Student: The target is the enamine deaminase RidA from Alphaproteobacteria: MTRQVLIPPALRDACVRAGMSPGIVSQTHVFLTGVTGAAPDGAMPESEEAQFHACFNKIGVVLAEADLGLDALVEMTSYHVGLRAHFDLFDRVRLQHLSDPYPAWTAVEVAGLRRHGAVVEIRVIATLA

The starting minibinder is: RRRRRRSYDDPFEDDDELKDYFYDFLPDDDDDDDDPDDPRDRGNRQYREYFLAALARNGVKGSPEEAYAYIRSMSDEELEELLDQIADAMFR

Here is the predicted structure of the unmutated complex.
């Protein structure tokens, strides 16, 4: 059985060269790579709020390849640099993008993220319904 | 609009087909056919905005014709490097 990979078509070869899939379907679930708020040109928004919104928007780009929206999320893990300082802001942004039934959510502090300037990285699992 | 269907090895065998594919993702001034409730349309709009930001870093400005001309002028190696940078920023 060959699993379906969710990649914007123009980026398929690039993701294969990088050895990763933005999303991958297994049976009734979709597993997404973690994303930061980096723009396609590599620029990281200086505002933490802009980074939070960008993460959800980028997740939406991957889900759209399967005709899904953020209402399909069933699990979310968020990895933070400075969690206690920005948690209330992240929580408000999260609720602007998500709706009931909410995904199961874990938020954790990490010592650092690979992408320079990132204060959050979000990994999710969605259901195909 | 037609979309190329290929085996997984290389969905973009022809340079002109790849550049035509990018043209389909470029914004146009008449986006009234977008449905904000359809997740596919919302994701496509956001992807186009992210892609245009990457093109702007490479000196291309706004119009679909300018973006198309820029993409057609790139060598295969330049286009691969751009796509690698976009994929890295978006998903890594």
């Amino acid at each position: 059985m060959t699993r379906q990979v969710l990649i914007p078509p123009a980026l398929r070869d690039a993701c294969v060269r990088a050895g990763m899939s933005p999303g991958i379907v297994s049976q009734t679930h979709v597993f997404l790579t973690g994303v930061t708020g980096a723009a396609p040109d590599g620029a990281m928004p200086e505002s933490e709020e802009a980074q939070f919104h960008a993460c959800f928007n980028k997740i939406g780009v991957v889900l759209a390849e399967a005709d899904l929206g953020l209402d399909a999320l069933v699990e979310m893990t968020s990895y933070h640099v400075g969690l206690r300082a920005h948690f209330d802001l992240f929580d408000r942004v999260r609720l602007q993008h998500l709706s009931d039934p909410y995904p199961a959510w874990t938020a954790v502090e990490v010592a650092g993220l690979r992408r320079h300037g990132a204060v959050v990285e979000i990994r999710v699992i969605a259901t195909l319904a | 609009r037609r979309r190329r269907r290929r085996s997984y090895d290389d969905p973009f065998e022809d340079d002109d087909e790849l550049k035509d594919y990018f043209y389909d993702f470029l914004p146009d001034d008449d986006d009234d056919d977008d449905d904000p409730d359809d997740p596919r349309d919302r994701g496509n709009r956001q992807y186009r905005e992210y892609f245009l930001a990457a093109l702007a870093r490479n000196g291309v400005k706004g119009s679909p014709e300018e973006a198309y001309a820029y993409i057609r002028s790139m060598s295969d190696e330049e286009l691969e490097e751009l796509l690698d940078q976009i994929a890295d920023a978006m998903f890594r």

Tutor: Every structure and outcome here is inferred from a computer model's assessment of the interface, not measured.

Student: The binder's Tyr47 rests on target Pro8 and Leu11, and its Ile86 on target Leu11 and Pro40. Does the variant with Tyr47→Phe and Ile86→Val show enhanced predicted affinity?

Tutor: Yes, and it becomes the working design. Phe47 adds target Val61, while Val86 keeps only Leu11. Dropping the hydroxyl may suit this nonpolar patch, though either replacement could be responsible.

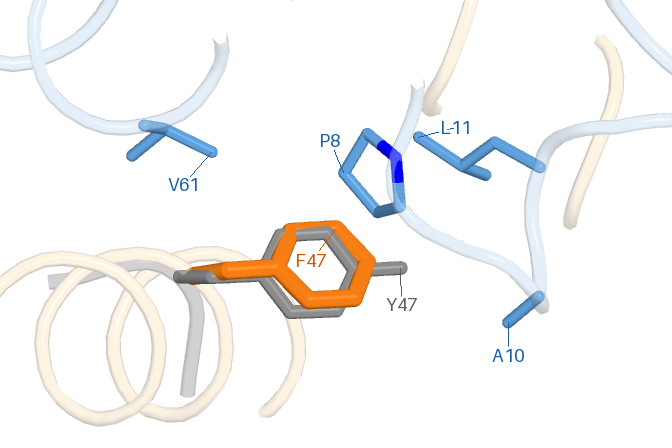
Tyr47→Phe near target Pro8, Leu11 and Val61, with the old side chain gray, the new one orange and target residues blue. Each close-up shows one of several predicted models, with close polar atoms joined by dashes; the text goes by what most predictions agree on, which may be fewer bonds.

Student: How is predicted binding affected by Pro11→Glu, Leu18→Met, Ala87→Gly and Phe91→Met? On the target, the first three touch Arg12, Ala10 and, faintly, Leu11, Ala14 and Cys15, respectively. Phe91 nestles among Pro8, Leu11, Cys15, Pro22 and Val62.

Tutor: Very negatively, the model predicts. Glu11 and Met18 make no stable contact, and Met91 gains Ile7 but loses Cys15 and Val62. Methionine may fill that pocket poorly, and glycine may loosen the helix.

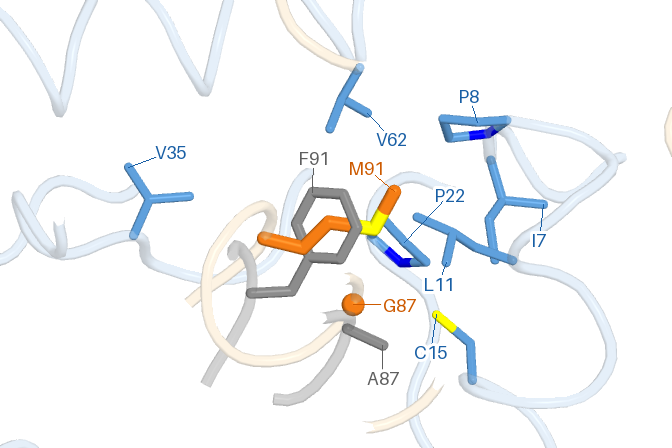
Phe91→Met and Ala87→Gly near target Leu11, Cys15, Pro22 and Val62.

Student: Do Tyr8→Val, Pro11→Trp, Ala89→Glu and Phe91→Leu weaken or strengthen modelled binding? Tyr8 touches target Val5 and Arg12, Pro11 touches Arg12, and Phe91 fills its pocket. Ala89 meets target Pro40 and hydrogen-bonds through its backbone to Lys58.

Tutor: They weaken predicted binding. Val8 and Trp11 find additional partners, but Glu89 trades Pro40 for Gly42, and Leu91 misses Cys15 and Val62. An underfilled pocket is again plausible.

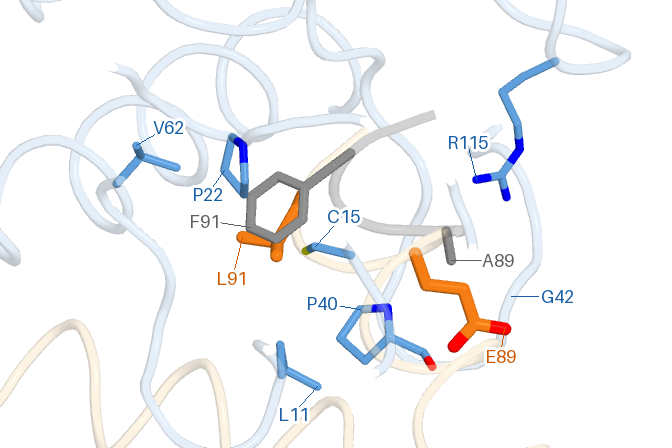
Phe91→Leu and Ala89→Glu near target Cys15, Pro40, Gly42 and Val62.

Student: Would weaker binding be predicted with Arg6→Tyr, Tyr8→Phe, Gln46→Asp and Phe47→Leu? The old residues contact target Asp13 by a salt bridge, Val5 and Arg12, Asn57, and the Pro8 patch, respectively.

Tutor: No, comparable binding is expected, so the working design stays. The salt bridge goes, Phe8 shifts to Gln4 and Val5, and Asp46 only grazes the target. Leu47 keeps just Pro8, but binder Phe51 picks up target Leu11, perhaps compensating.

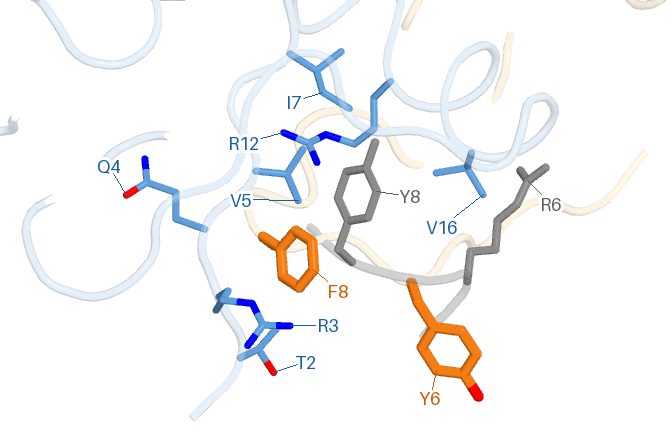
Tyr8→Phe and Arg6→Tyr near target Gln4, Val5 and Arg12.

Student: Phe22 lies on target Ala10, and Phe47 on Pro8, Leu11 and Val61. Assume Phe22→Trp and Phe47→Ile are introduced. Is binding predicted to drop?

Tutor: No, it is predicted to stay level, and neither is kept. Ile47 releases Leu11 while Trp22 reaches it. Position 47 seems not to need a ring.

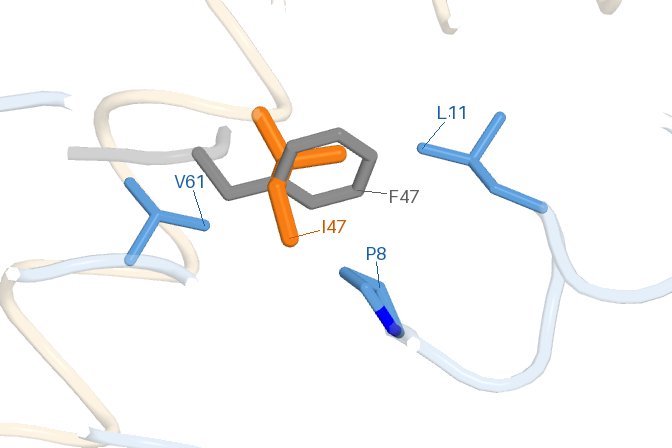
Phe47→Ile near target Pro8, Leu11 and Val61.

Student: Leu83 sits against target Leu11, and Gln85 brushes target Pro40. Is the variant with Leu83→Asn and Gln85→Leu predicted to be a stronger binder?

Tutor: No, it is predicted to be weaker. Leu85 still only brushes Pro40. Asn83 stays on Leu11 and hydrogen-bonds to the target's Ala10 backbone, which may not repay putting a polar group against a greasy surface.

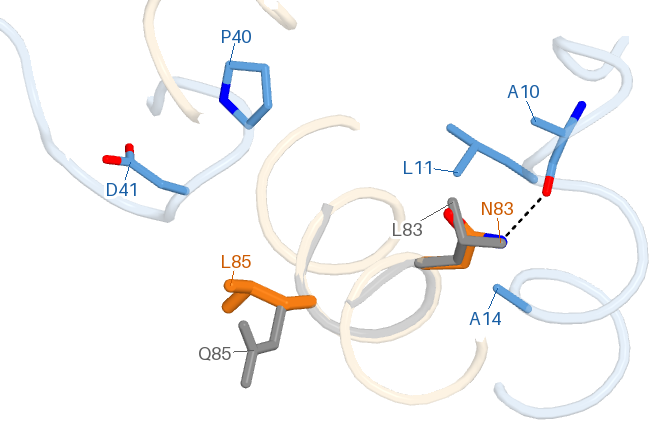
Leu83→Asn and Gln85→Leu near target Ala10, Leu11 and Pro40.

Student: Phe47 and Phe91 both touch target Pro8 and Leu11, and Ala54 skims target Pro40. Do Phe47→Lys, Ala54→Tyr and Phe91→His enhance computed affinity?

Tutor: No, predicted affinity is greatly diminished. The model cannot place this binder reliably, so its contacts are unknown. Two hydrophobic residues turning polar is a reasonable suspicion.

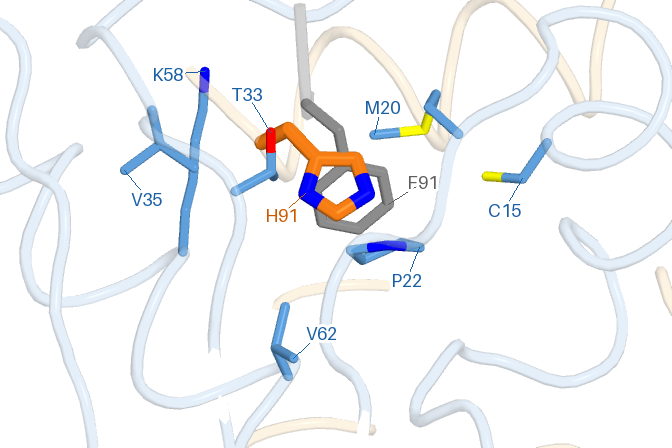
Phe91→His, overlaid on the earlier design's pose, near target Cys15, Pro22 and Val62.

Student: Asp9 makes a backbone hydrogen bond with target Arg12, and Ala89 contacts target Pro40 and Lys58. How is modelled binding affected by Asp9→Ser and Ala89→Lys?

Tutor: Negatively, in the prediction. Ser9 has no lasting contact, and Lys89 keeps the Lys58 bond but moves to Asp41 and Gly42. As with glutamate, a long charged side chain may fit badly here, though neither is tested alone.

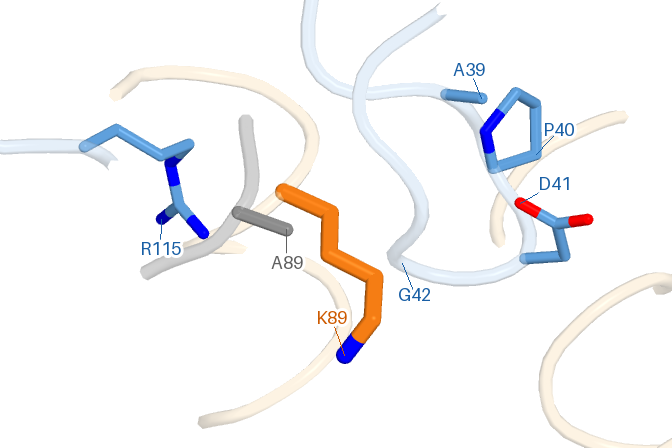
Ala89→Lys near target Pro40, Asp41 and Gly42.

Student: Tyr50 hydrogen-bonds to the target backbone at Ala38 and Ala39 and leans on Ala39, Pro40 and Lys58. Ala54 skims Pro40. Do Tyr50→Trp and Ala54→Lys weaken or strengthen predicted binding?

Tutor: The model says they weaken it. Trp50 retains only Pro40, and Lys54 finds no stable partner. The larger ring may not fit against this target loop.

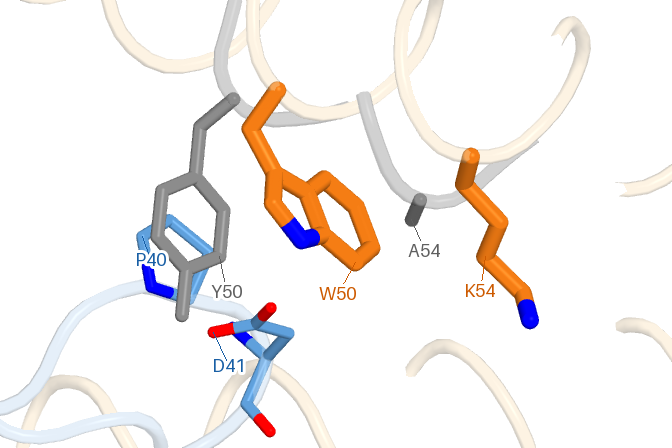
Tyr50→Trp and Ala54→Lys near target Pro40 and Asp41, with the old binder overlaid on the new pose.

Student: Asp28 has no regular target contact, Gln46 touches target Asn57, and Ala89 contacts Pro40 and Lys58. Would the variant with Asp28→Gly, Gln46→Val and Ala89→Thr be expected to bind less well than the working design?

Tutor: No, better binding is predicted, and all three enter the working design. Gly28 stays out of contact, and Thr89 keeps only the Lys58 bond. Val46 adds target Val61, a hydrophobic pairing that may explain the gain.

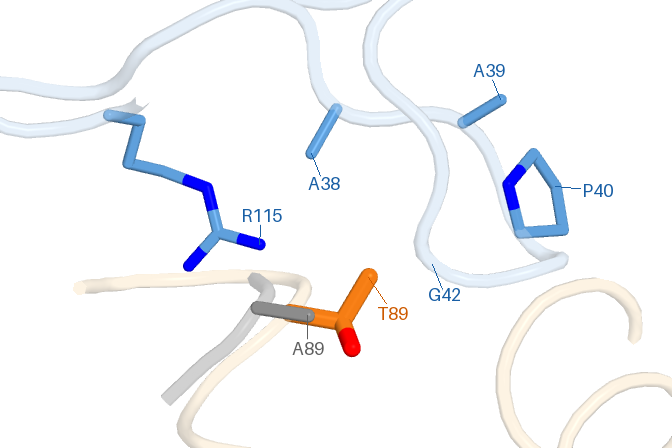
Ala89→Thr near target Ala39, Pro40 and Gly42.

Student: Val46 touches target Asn57 and Val61, Tyr50 lies along the Pro40 loop, and Glu80 forms a salt bridge with target Arg17. With Val46→Ala, Tyr50→Met and Glu80→Leu, is binding predicted to drop?

Tutor: Yes, it is. Ala46 and Leu80 hardly reach the target, and Met50 leaves Ala38 and Ala39, adding Asn57 and Val61. Losing valine's bulk or the ring could each matter.

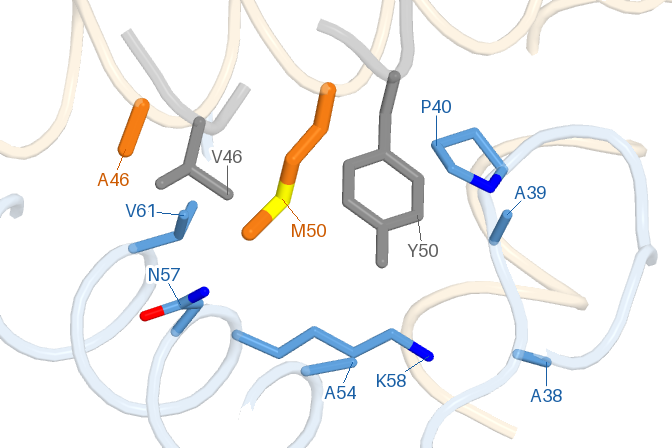
Tyr50→Met and Val46→Ala near target Ala39, Pro40, Asn57 and Val61.

Student: Phe12 rests on target Pro9, Ala87 grazes target Leu11, Ala14 and Cys15, and Met90 touches target Val61. Are Phe12→Leu, Ala87→Thr and Met90→Phe expected to make a stronger binder?

Tutor: No, a weaker one is predicted. Leu12 loses Pro9, yet Thr87 settles on Ala14 and Phe90 adds Lys58. The contacts offer no clear explanation.

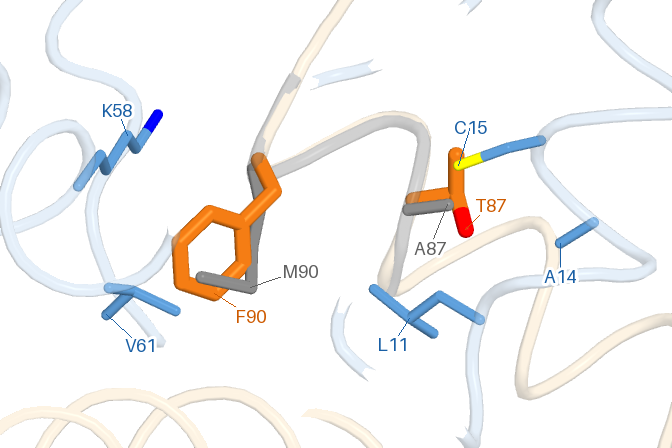
Met90→Phe and Ala87→Thr near target Ala14, Lys58 and Val61.

Student: Is computed affinity enhanced by Arg40→Lys, Phe47→Asn, Ala53→Leu and Asp84→Glu? On the target, Arg40 bonds to Ala64, Glu65 and Asp67, Phe47 covers Pro8 and Leu11, Ala53 meets Pro40, and Asp84 pairs with Arg17.

Tutor: No, predicted affinity falls sharply, and no trustworthy arrangement emerges. Both charges are conserved, but lysine cannot reproduce arginine's fan of hydrogen bonds. A polar residue at 47 is also suspect again.

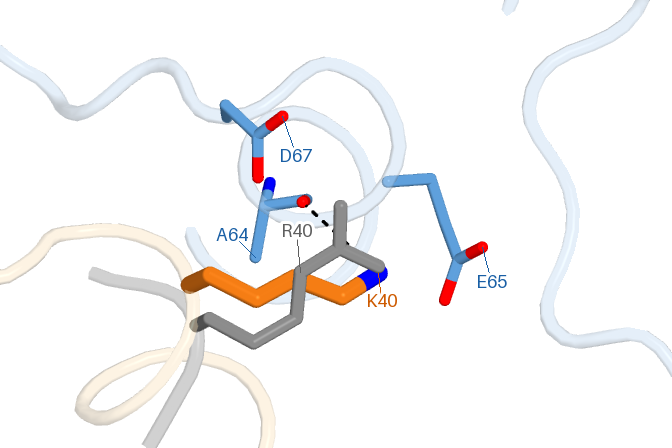
Arg40→Lys near target Ala64, Glu65 and Asp67.

Student: How is modelled binding affected by Asp20→Glu, Phe47→Leu, Tyr50→Phe and Glu80→Ala? Asp20 has no steady partner, while the others contact target Pro8 and Leu11, the Pro40 loop, and Arg17, respectively.

Tutor: Positively, by prediction, so this becomes the working design. Phe50 loses the Ala38 hydrogen bond but keeps its packing, and Ala80 retains only a backbone bond to Arg17. Leu47 holds Pro8, while binder Phe51 gains target Leu11 and Phe91 gains Cys15. Better nonpolar packing may outweigh the lost polar contacts.

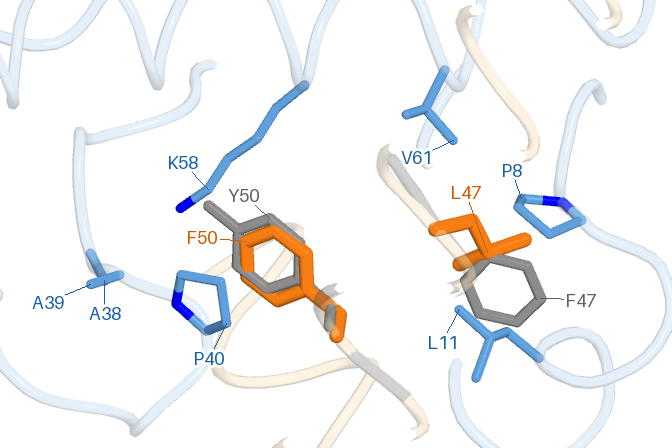
Tyr50→Phe and Phe47→Leu near target Pro8, Leu11, Pro40 and Lys58.

Student: Phe51 touches target Leu11, Phe91 fills its pocket, and Arg92 contacts target Ala18 and Arg114. Do Phe51→Leu, Phe91→Glu and Arg92→Asn weaken or strengthen computed binding?

Tutor: They greatly weaken predicted binding. Leu51 loses Leu11, and Glu91 abandons the pocket's residues for Met20. Asn92 hydrogen-bonds to target Gly34, Arg114, Arg115 and Glu121, apparently too little to replace a buried ring.

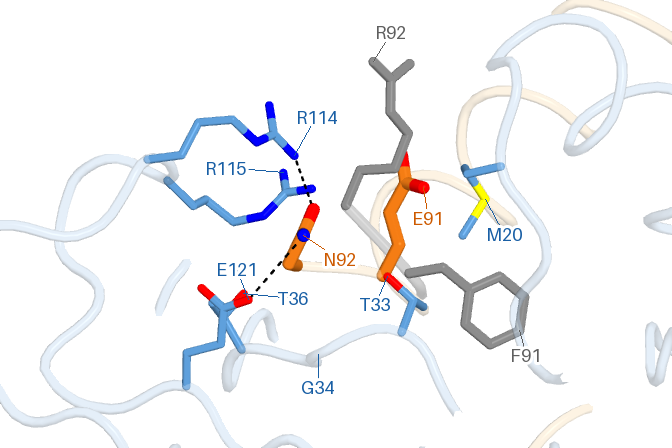
Phe91→Glu and Arg92→Asn near target Met20, Gly34, Arg114 and Glu121.

Student: Pro39 lies on target Leu68 and Gly69, Glu49 grazes target Pro40, and Phe50 touches Ala39, Pro40 and Lys58. Is weaker binding predicted with Pro39→Val, Glu49→Arg and Phe50→Tyr?

Tutor: No, comparable binding is expected, and the working design stands. Val39 shifts to Asp67 and Leu68, Arg49 leans on Pro40, and Tyr50 restores the Ala38 bond. The hydroxyl seems to matter little.

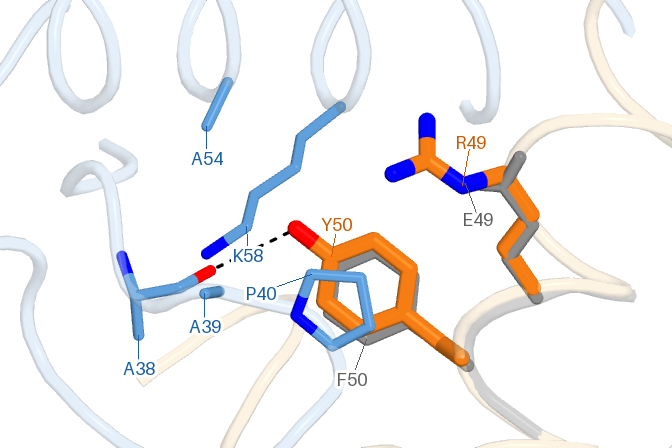
Phe50→Tyr and Glu49→Arg near target Ala38, Pro40 and Lys58.

Student: Arg40 forms salt bridges with target Glu65 and Asp67, and Phe91 occupies its pocket. Assume Arg40→Trp and Phe91→Leu are introduced. Is binding predicted to drop?

Tutor: Yes, a drop is predicted. Trp40 rests on Ala64 and Glu65 without salt bridges, and Leu91 keeps only Leu11 and Pro22. Either loss could matter, even though binder Arg3 and Arg5 take over the acidic partners.

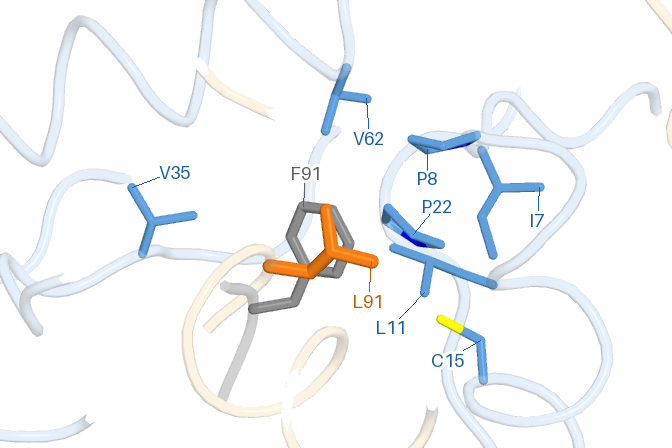
Phe91→Leu near target Pro8, Leu11, Cys15, Pro22 and Val62.

Student: Which design is best overall?

Tutor: The one carrying Asp20→Glu, Asp28→Gly, Gln46→Val, Tyr47→Leu, Tyr50→Phe, Glu80→Ala, Ile86→Val and Ala89→Thr. It is predicted to bind far better than the start, with a confidently modelled interface: RRRRRRSYDDPFEDDDELKEYFYDFLPGDDDDDDDPDDPRDRGNRVLREFFLAALARNGVKGSPEEAYAYIRSMSDEELAELLDQVADTMFR

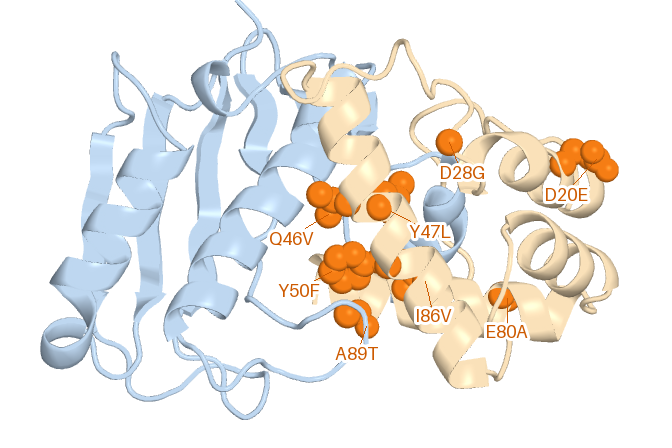
The whole final complex, with the target pale blue, the binder pale orange and side chains that differ from the start as orange spheres.

Student: What does this target want from a binder?

Tutor: Replacements always come in groups, so each preference is an inference. The predictions favor Phe91 in the pocket lined by target Pro8, Leu11, Cys15, Pro22 and Val62; every variant replacing it does worse. They favor hydrophobic residues at binder positions 47, 51, 83 and 86 around target Pro8 and Leu11, valine at 46 against Val61, phenylalanine or tyrosine at 50 along the Pro40 loop, and a compact residue at 89.

At the rim, the best design keeps Arg40 against target Glu65 and Asp67, Asp84 against Arg17, and Asp88 against Arg114 and Arg115, though Asp88 is never varied. The predictions argue against polar residues at 47, 83 and 91, long charged ones at 89, bulky ones at 54, and trading hydrophobic packing for extra hydrogen bonds.